Recognition of a DUF5666 domain by a nanobody

The surface covered by the nanobody was a patch of β-strands and adjoining loops, mixing nonpolar side chains with lysines, on a DUF5666 domain-containing protein from a Chthoniobacterales bacterium. All structures and outcomes here are a model's predictions, plausible but untested by experiment.

Target sequence: MKSFLRRRTLFFFAALLGTGIAFAAGEDKSVEFHGTVSALDLPANTITVRSREKDYVFQIDPQRCAIVKDGGVSSPGAPASGLGSAQIGDTVVGILVVEQAKPVVTHLYLTTKPETGVRVKEKPGFITSPYHPGGEAIDVRGYRRGSLLVDKANGRIFLVP

Starting nanobody: DVQLQESGGGSVQAGGSLTLSCTASGLSSSFNIMGWYRQAPGKERELIATILGNGLTRYKDSVQGRFIITRDNTGDNTKSTVTLQMNRLKPEDTAVYYCNTYDMTKAKQTWGQGTRVTVSS

Predicted starting complex, target first:
């Protein structure tokens, strides 16, 4: 039903070495960000995300933030704990909303190594998720090579080729 | 550390206008949240407007359409000035107005000292 990327709902913007923060369009007031994990403070529930050589510190409320690493398959029999599943160097795509002039992170998607989207033969500017080969074509004609996308079906991160 | 300097408060008759200004210095990046809160006598401090480094704004319903928040950043991202243009002021707008910034590189909120606005009938 839902595509991984639609023009009316912009969940993810990414570029290699981008700003790390993008705005979402449409009906919500969320902001997307991306980068790599450069620090973790689990007792304080903070994650530091590096983007374009700047570090951004995010306070995570585990009651309000869904944390998904590699589609949530990292722990047999039990889900990975909140930030405990994150590792330095992980690729991060996150979503936050602004409440009371403060960021509230609602989603963190993490992967140690993102796979690359699959170009659709004879359809330039379109790819499929590497996690659903032959699936719905995704229009990426506005994205730079190396941009990060999240497969909405499983929360897994992949790259625009 | 972030330093905030507020100005522009004062007294005005209902229907009048005032412009508040807040200059933040010592910012670590352009990605931060700046805003205005107000606190009327005997009431809790309330958020009335915010603006992000990318220009995205939000307003409390009671000021939507009357107040305009704008932002001017320096090119080196260490200094930013936020302006709140307050139009068609009502006696209910009487409060101490506080500038606020949230610095995402430090996960730290900083408050101004406040500037008083009095709207008389």
């Amino acid at each position: 039903m839902k595509s991984f990327l639609r023009r009316r709902t912009l969940f993810f913007f990414a570029a290699l070495l981008g700003t790390g923060i993008a705005f979402a369009a449409g009906e919500d007031k969320s902001v997307e960000f991306h980068g790599t994990v450069s620090a973790l403070d689990l007792p304080a529930n903070t994650i530091t995300v590096r983007s374009r050589e700047k570090d951004y510190v995010f306070q995570i409320d585990p009651q309000r933030c869904a944390i998904v690493k590699d589609g949530g398959v990292s722990s047999p029999g039990a889900p990975a704990s909140g930030l405990g599943s994150a590792q330095i160097g992980d690729t991060v795509v996150g979503i936050l909303v602004v409440e009371q002039a403060k960021p509230v992170v609602t989603h963190l998607y993490l992967t140690t190594k993102p796979e690359t989207g699959v170009r659709v033969k004879e359809k330039p500017g379109f790819i499929t998720s590497p996690y659903h080969p032959g699936g719905e074509a995704i229009d990426v004609r506005g994205y730079r090579r190396g941009s990060l996308l999240v497969d909405k079906a499983n929360g897994r991160i992949f790259l625009v080729p | 550390d972030v330093q905030l300097q507020e100005s522009g408060g004062g007294s005005v008759q209902a229907g009048g206008s005032l412009t508040l200004s807040c200059t933040a210095s010592g910012l670590s990046s352009s990605f931060n949240i700046m805003g205005w809160y107000r606190q009327a006598p005997g009431k809790e401090r309330e958020l009335i407007a915010t603006i992000l480094g990318n220009g995205l704004t939000r307003y409390k319903d009671s000021v939507q359409g009357r107040f305009i928040i704008t932002r001017d950043n320096t090119g080196d991202n260490t200094k930013s000035t936020v302006t709140l243009q307050m139009n068609r002021l009502k006696p209910e707008d009487t409060a101490v107005y506080y500038c606020n910034t949230y610095d995402m590189t430090k996960a730290k909120q900083t408050w101004g000292q406040g500037t008083r606005v009095t709207v008389s009938s």

Residues are numbered sequentially along each chain, without an antibody numbering scheme. Every mutation was in the binder, and each variant was compared with the reference, the best design up to that point.

With Y102I, in CDR3, predicted affinity decreased sharply. The binder's Tyr102 had rested against the target's Lys102 and Pro103, and without it the model found no reliable placement for the nanobody. A short, branched side chain probably could not replace a broad ring lying against lysine methylenes and a proline.

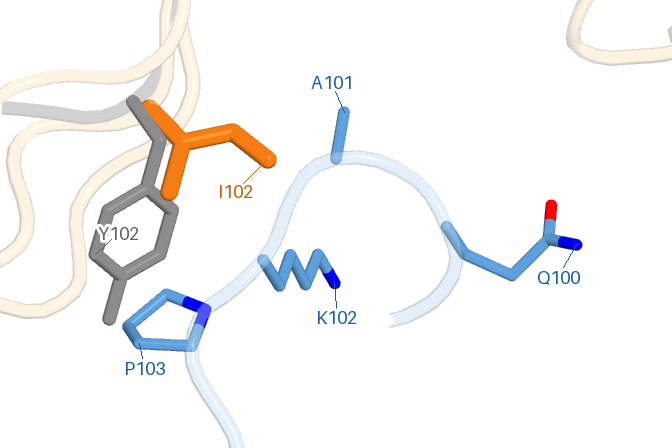
Y102I overlaid on the reference pose near target Lys102 and Pro103, with the old side chain gray, the new one orange and target residues blue. Dashes in these pictures mark polar contacts in a single prediction; only those that persist from model to model count as bonds in the text.

Y102R was expected to be a much weaker binder. The tyrosine's packing gave way to an uncertain pose. Arginine has reach, but its positive charge may have been unwelcome beside the target's Lys102.

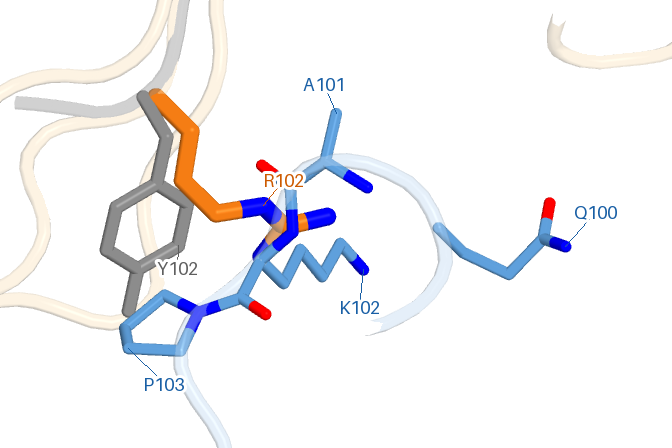
Y102R overlaid on the reference pose near target Lys102 and Pro103.

L56I, in CDR2, left predicted affinity essentially unchanged and was not kept. The leucine had no consistent contact, and isoleucine only grazed the target's Ala24, Ala25 and Lys29, apparently too lightly to matter.

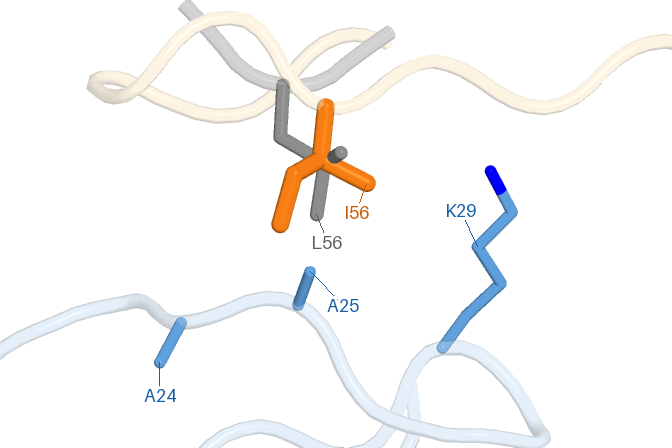
L56I with target Ala24, Ala25 and Lys29.

The CDR2 variant T50I underperformed badly in silico. The binder's Thr50 had sat against the target's Ala101, whereas the variant had no well-defined binding mode. Isoleucine is larger and lacks the hydroxyl, so it may have crowded a close fit.

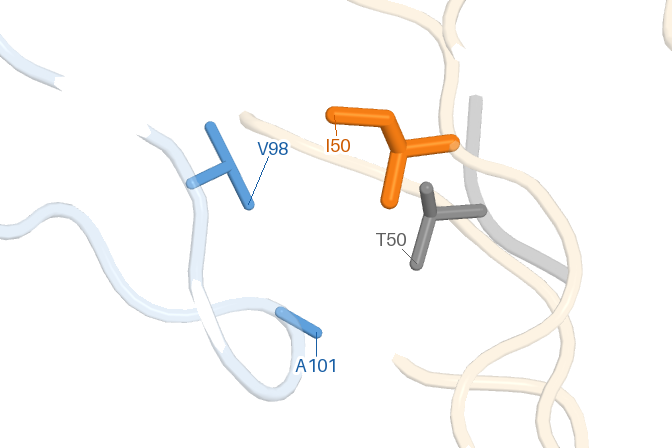
T50I with target Val98 and Ala101.

Combining F31Y in CDR1 with T105P in CDR3 made the nanobody far less likely to bind, by the model. Its Phe31 had packed against the target's Ile21 and Tyr56, and its Thr105 against the same tyrosine. No dependable pose remained, and either the added hydroxyl or proline's constraint on the backbone could have been responsible.

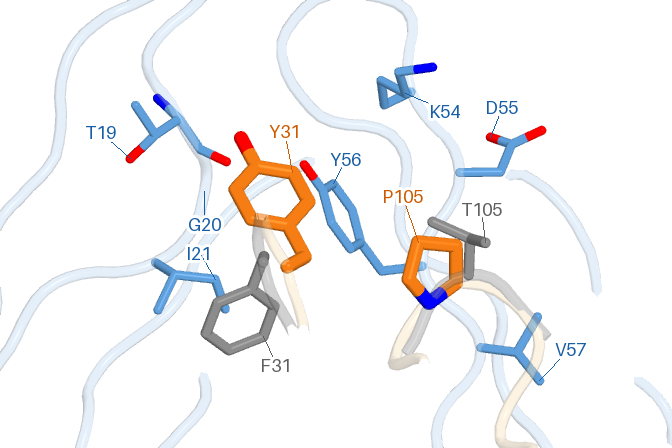
F31Y and T105P overlaid on the reference pose near target Ile21 and Tyr56.

Under I33V in CDR1 and N100L in CDR3, the modelled interface deteriorated severely. The binder's Ile33 had nestled among the target's Val98, Ala101 and Lys102, while its Asn100 just brushed Ala101. Shortening one and making the other nonpolar left the placement unresolved, and their effects could not be separated.

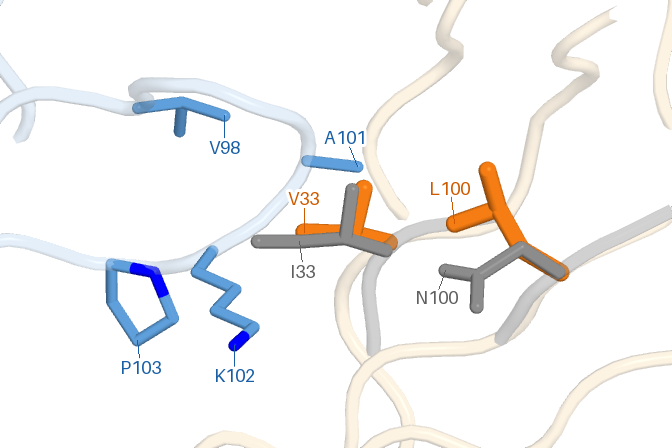
I33V and N100L overlaid on the reference pose near target Val98, Ala101 and Lys102.

F31Y paired with L52Q, in CDR2, brought a large decrease in predicted affinity. Both added polarity at hydrophobic contacts, those of the binder's Phe31 with target Ile21 and Tyr56, and of its Leu52 with target Val98. The cost of burying polar groups might explain why the model could not settle on a complex.

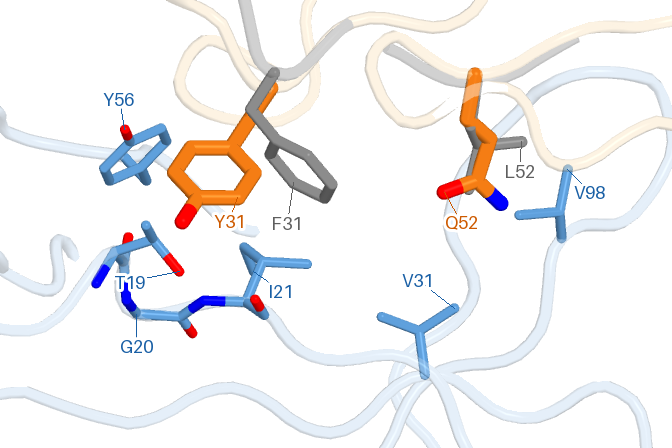
F31Y and L52Q overlaid on the reference pose near target Ile21, Tyr56 and Val98.

F31E with L52T was expected to be a far weaker binder. At those same contacts, a charge replaced the ring and a small polar residue replaced the leucine. The pose became unreliable, plausibly through lost hydrophobic surface at either site.

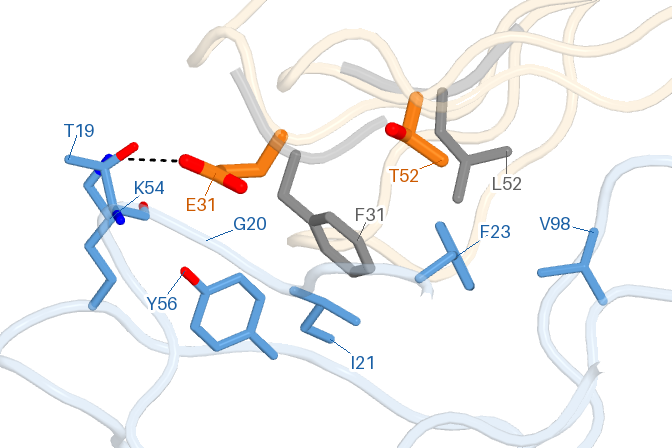
F31E and L52T with target Ile21, Tyr56 and Val98.

Y102F underperformed by a wide margin in silico. Only the hydroxyl was removed from the ring that lay on the target's Lys102 and Pro103, yet the model no longer placed the binder with confidence. Aromatic character alone seemed insufficient, although no hydrogen bond from the tyrosine had been seen that would explain the loss.

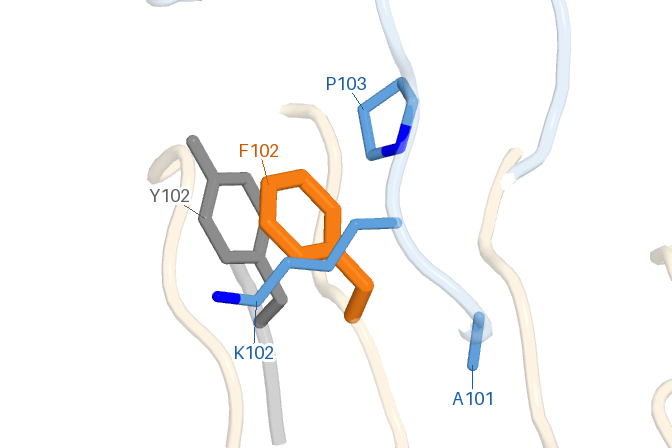
Y102F with target Ala101, Lys102 and Pro103.

With Y102W, predicted affinity increased, and this variant became the reference. Tryptophan packed against the target's Lys102 and Pro103, just as tyrosine had, and its larger face presumably covered them better. The series suggested a preference for a large, uncharged ring bearing a polar group, which isoleucine, arginine and phenylalanine do not offer.

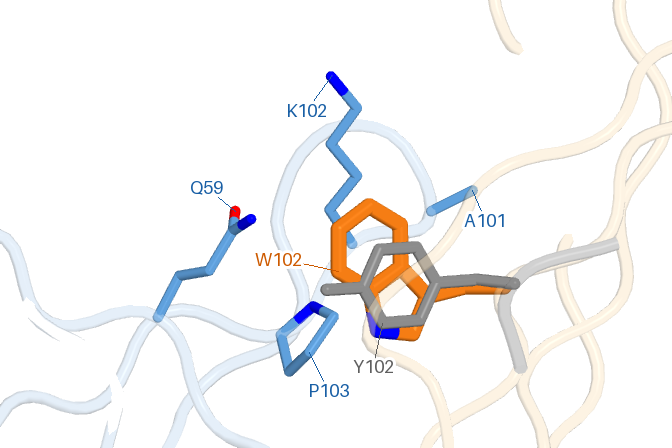
Y102W with target Gln59, Lys102 and Pro103.

The CDR1 pair F31V and I33L was far less likely to bind, by the model. In the new reference, the binder's Phe31 lay against target Phe23 and Tyr56, and its Ile33 against target Val98 and Ala101 through Pro103. Both replacements were hydrophobic, yet no convincing pose emerged, suggesting that size or shape mattered at one or both positions.

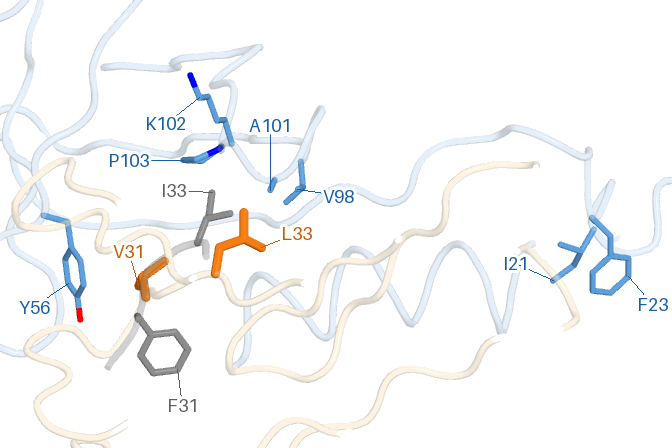
F31V and I33L with target Phe23, Tyr56, Val98 and Pro103.

M104V, in CDR3, caused the modelled interface to deteriorate greatly. The binder's Met104 had made a main-chain hydrogen bond to the target's Val57 and leaned on its Pro103, but the variant's position was uncertain. Valine has the same backbone groups, so shorter reach or branching near the backbone was the likelier problem.

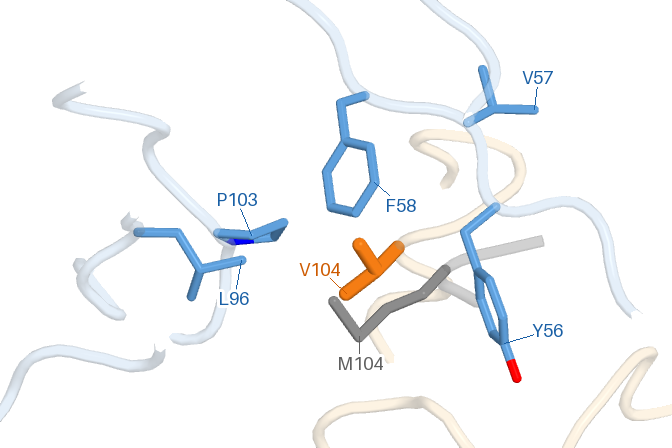
M104V overlaid on the reference pose near target Val57 and Pro103.

Predicted affinity decreased steeply for T105W. The binder's Thr105 had fitted against the target's Tyr56, and with tryptophan no stable arrangement was found. There may have been too little room for an indole beside the paired backbones.

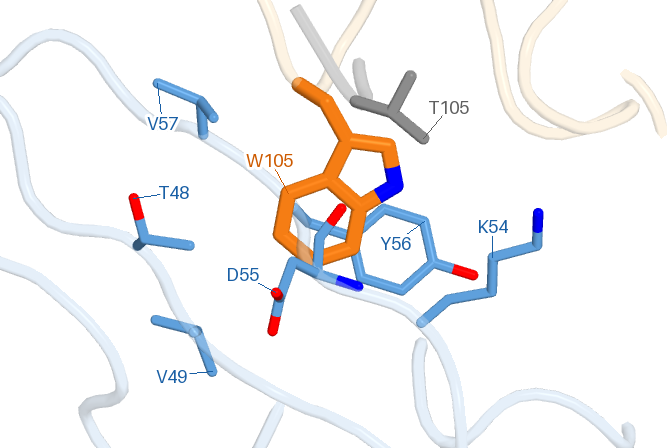
T105W overlaid on the reference pose near target Asp55, Tyr56 and Val57.

S29M in CDR1, together with T50L, was expected to be a much weaker binder. The serine had only skimmed the target's Tyr56, and the threonine had packed on its Ala101. The resulting loss of a defined pose echoed T50I and was consistent with limited space at binder position 50, though the methionine could also have contributed.

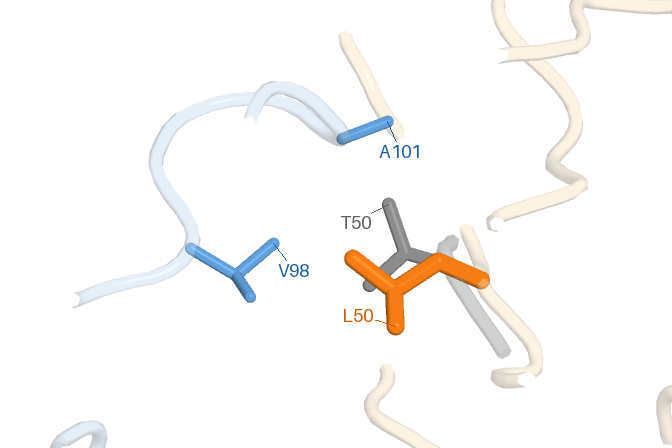
T50L with target Val98 and Ala101.

The CDR2 pair N54F and L56I outperformed the reference in silico and replaced it. The binder's Asn54 had packed against target Phe23, whereas Phe54 found no lasting partner. Its Ile56 packed on target Val31, where the leucine had merely brushed target Ala24. The binder's Thr57 also gained a backbone hydrogen bond to the target's Lys29, and its Arg58 was no longer close to that lysine's like charge. The loop seemed to have settled more favorably. L56I alone had been neutral in an earlier background and N54F was never tried alone, so the gain belonged to the pair.

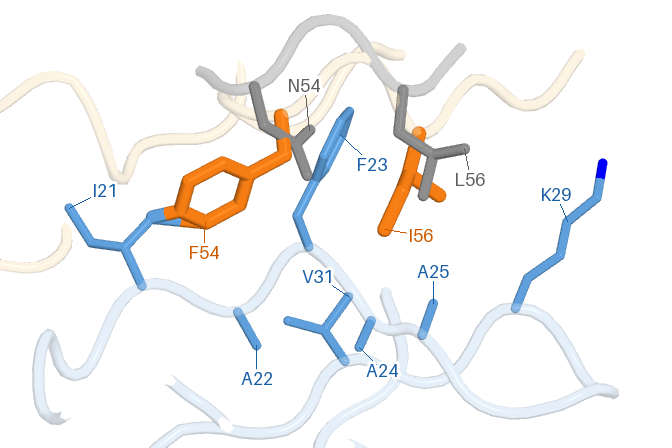
N54F and L56I with target Phe23, Ala24, Lys29 and Val31.

G53S, in the same loop, was much less likely to bind, by the model. Neither glycine nor serine held a contact with the target, but the binder's neighboring Leu52 lost its packing on target Val31. Glycine may have permitted a backbone shape that serine could not easily adopt.

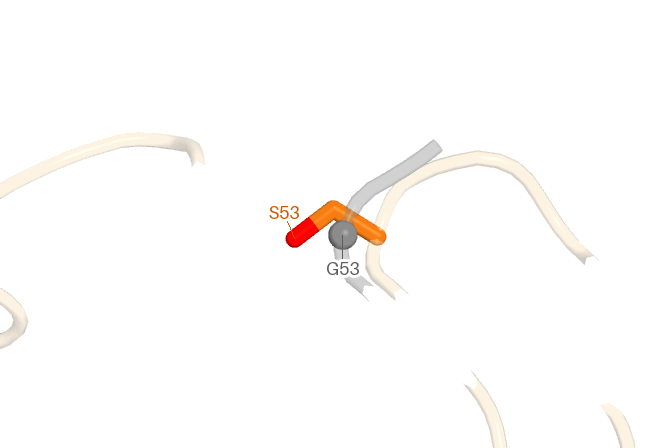
G53S, with no target residue near enough to be drawn.

The modelled interface improved with N100Y, which was carried into the reference. Asparagine had hardly reached the target's Ala101, whereas tyrosine packed against it and hydrogen-bonded to its backbone. This apparently outweighed the loss of a hydrogen bond from the binder's framework Tyr37 to the backbone of target Gln100.

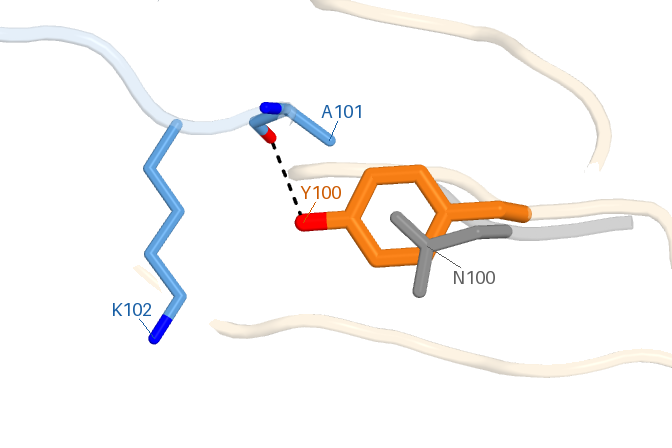
N100Y with target Ala101 and Lys102.

I33E combined with T105L underperformed heavily in silico, and the reference stood. A charge entered the largely nonpolar site formed by the target's Val98 and Ala101 through Pro103, while a larger side chain replaced the threonine beside its Tyr56. Either could account for the absence of a credible pose.

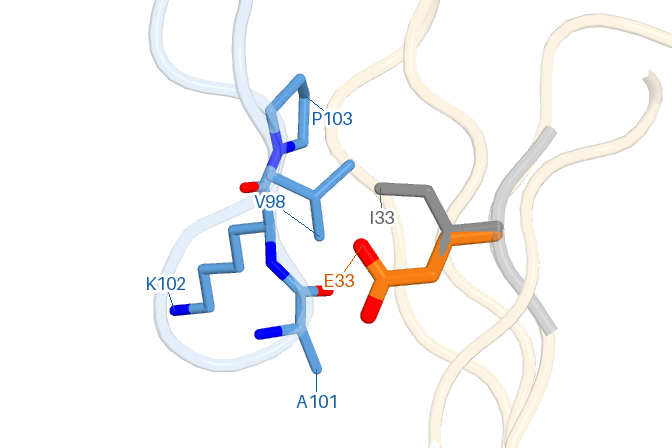
I33E overlaid on the reference pose near target Val98, Ala101, Lys102 and Pro103.

The best design overall carried N54F, L56I, N100Y and Y102W. It was expected to be a far stronger binder than the starting nanobody, and its interface was modelled with confidence.

Final nanobody: DVQLQESGGGSVQAGGSLTLSCTASGLSSSFNIMGWYRQAPGKERELIATILGFGITRYKDSVQGRFIITRDNTGDNTKSTVTLQMNRLKPEDTAVYYCYTWDMTKAKQTWGQGTRVTVSS

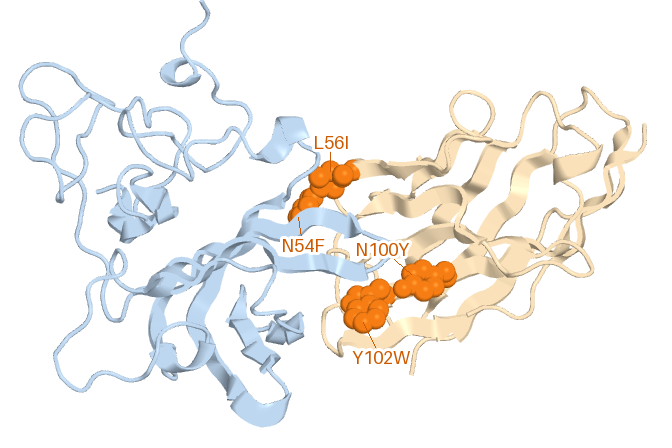
The final complex, with the target pale blue, the binder pale orange and the side chains that differ from the start as orange spheres.

The predictions favored a binder that closely enclosed the target's stretch from Val98 to Pro103. On the binder, this meant tryptophan at 102 against the lysine and proline, tyrosine at 100 to pack on the alanine and bond to its backbone, and a compact threonine at 50, supported by Ile33 and framework Tyr37 and Leu47. Along the target's Tyr56 and Val57, they favored a long, flexible methionine at binder position 104, with its main-chain hydrogen bond, and a small residue at 105. Around the target's Val31, they favored the binder's hydrophobic Phe31, Leu52 and Ile56, with Phe54 accompanying the isoleucine and glycine retained at 53.

The changes to avoid, by the model, were added bulk at binder positions 50 and 105, a side chain at 53, a short branched residue at 104, and isoleucine, arginine or phenylalanine at 102. Every variant altering binder positions 31, 33 or 52 also fared poorly, but each carried two mutations, so the case for preserving those hydrophobic residues was less direct.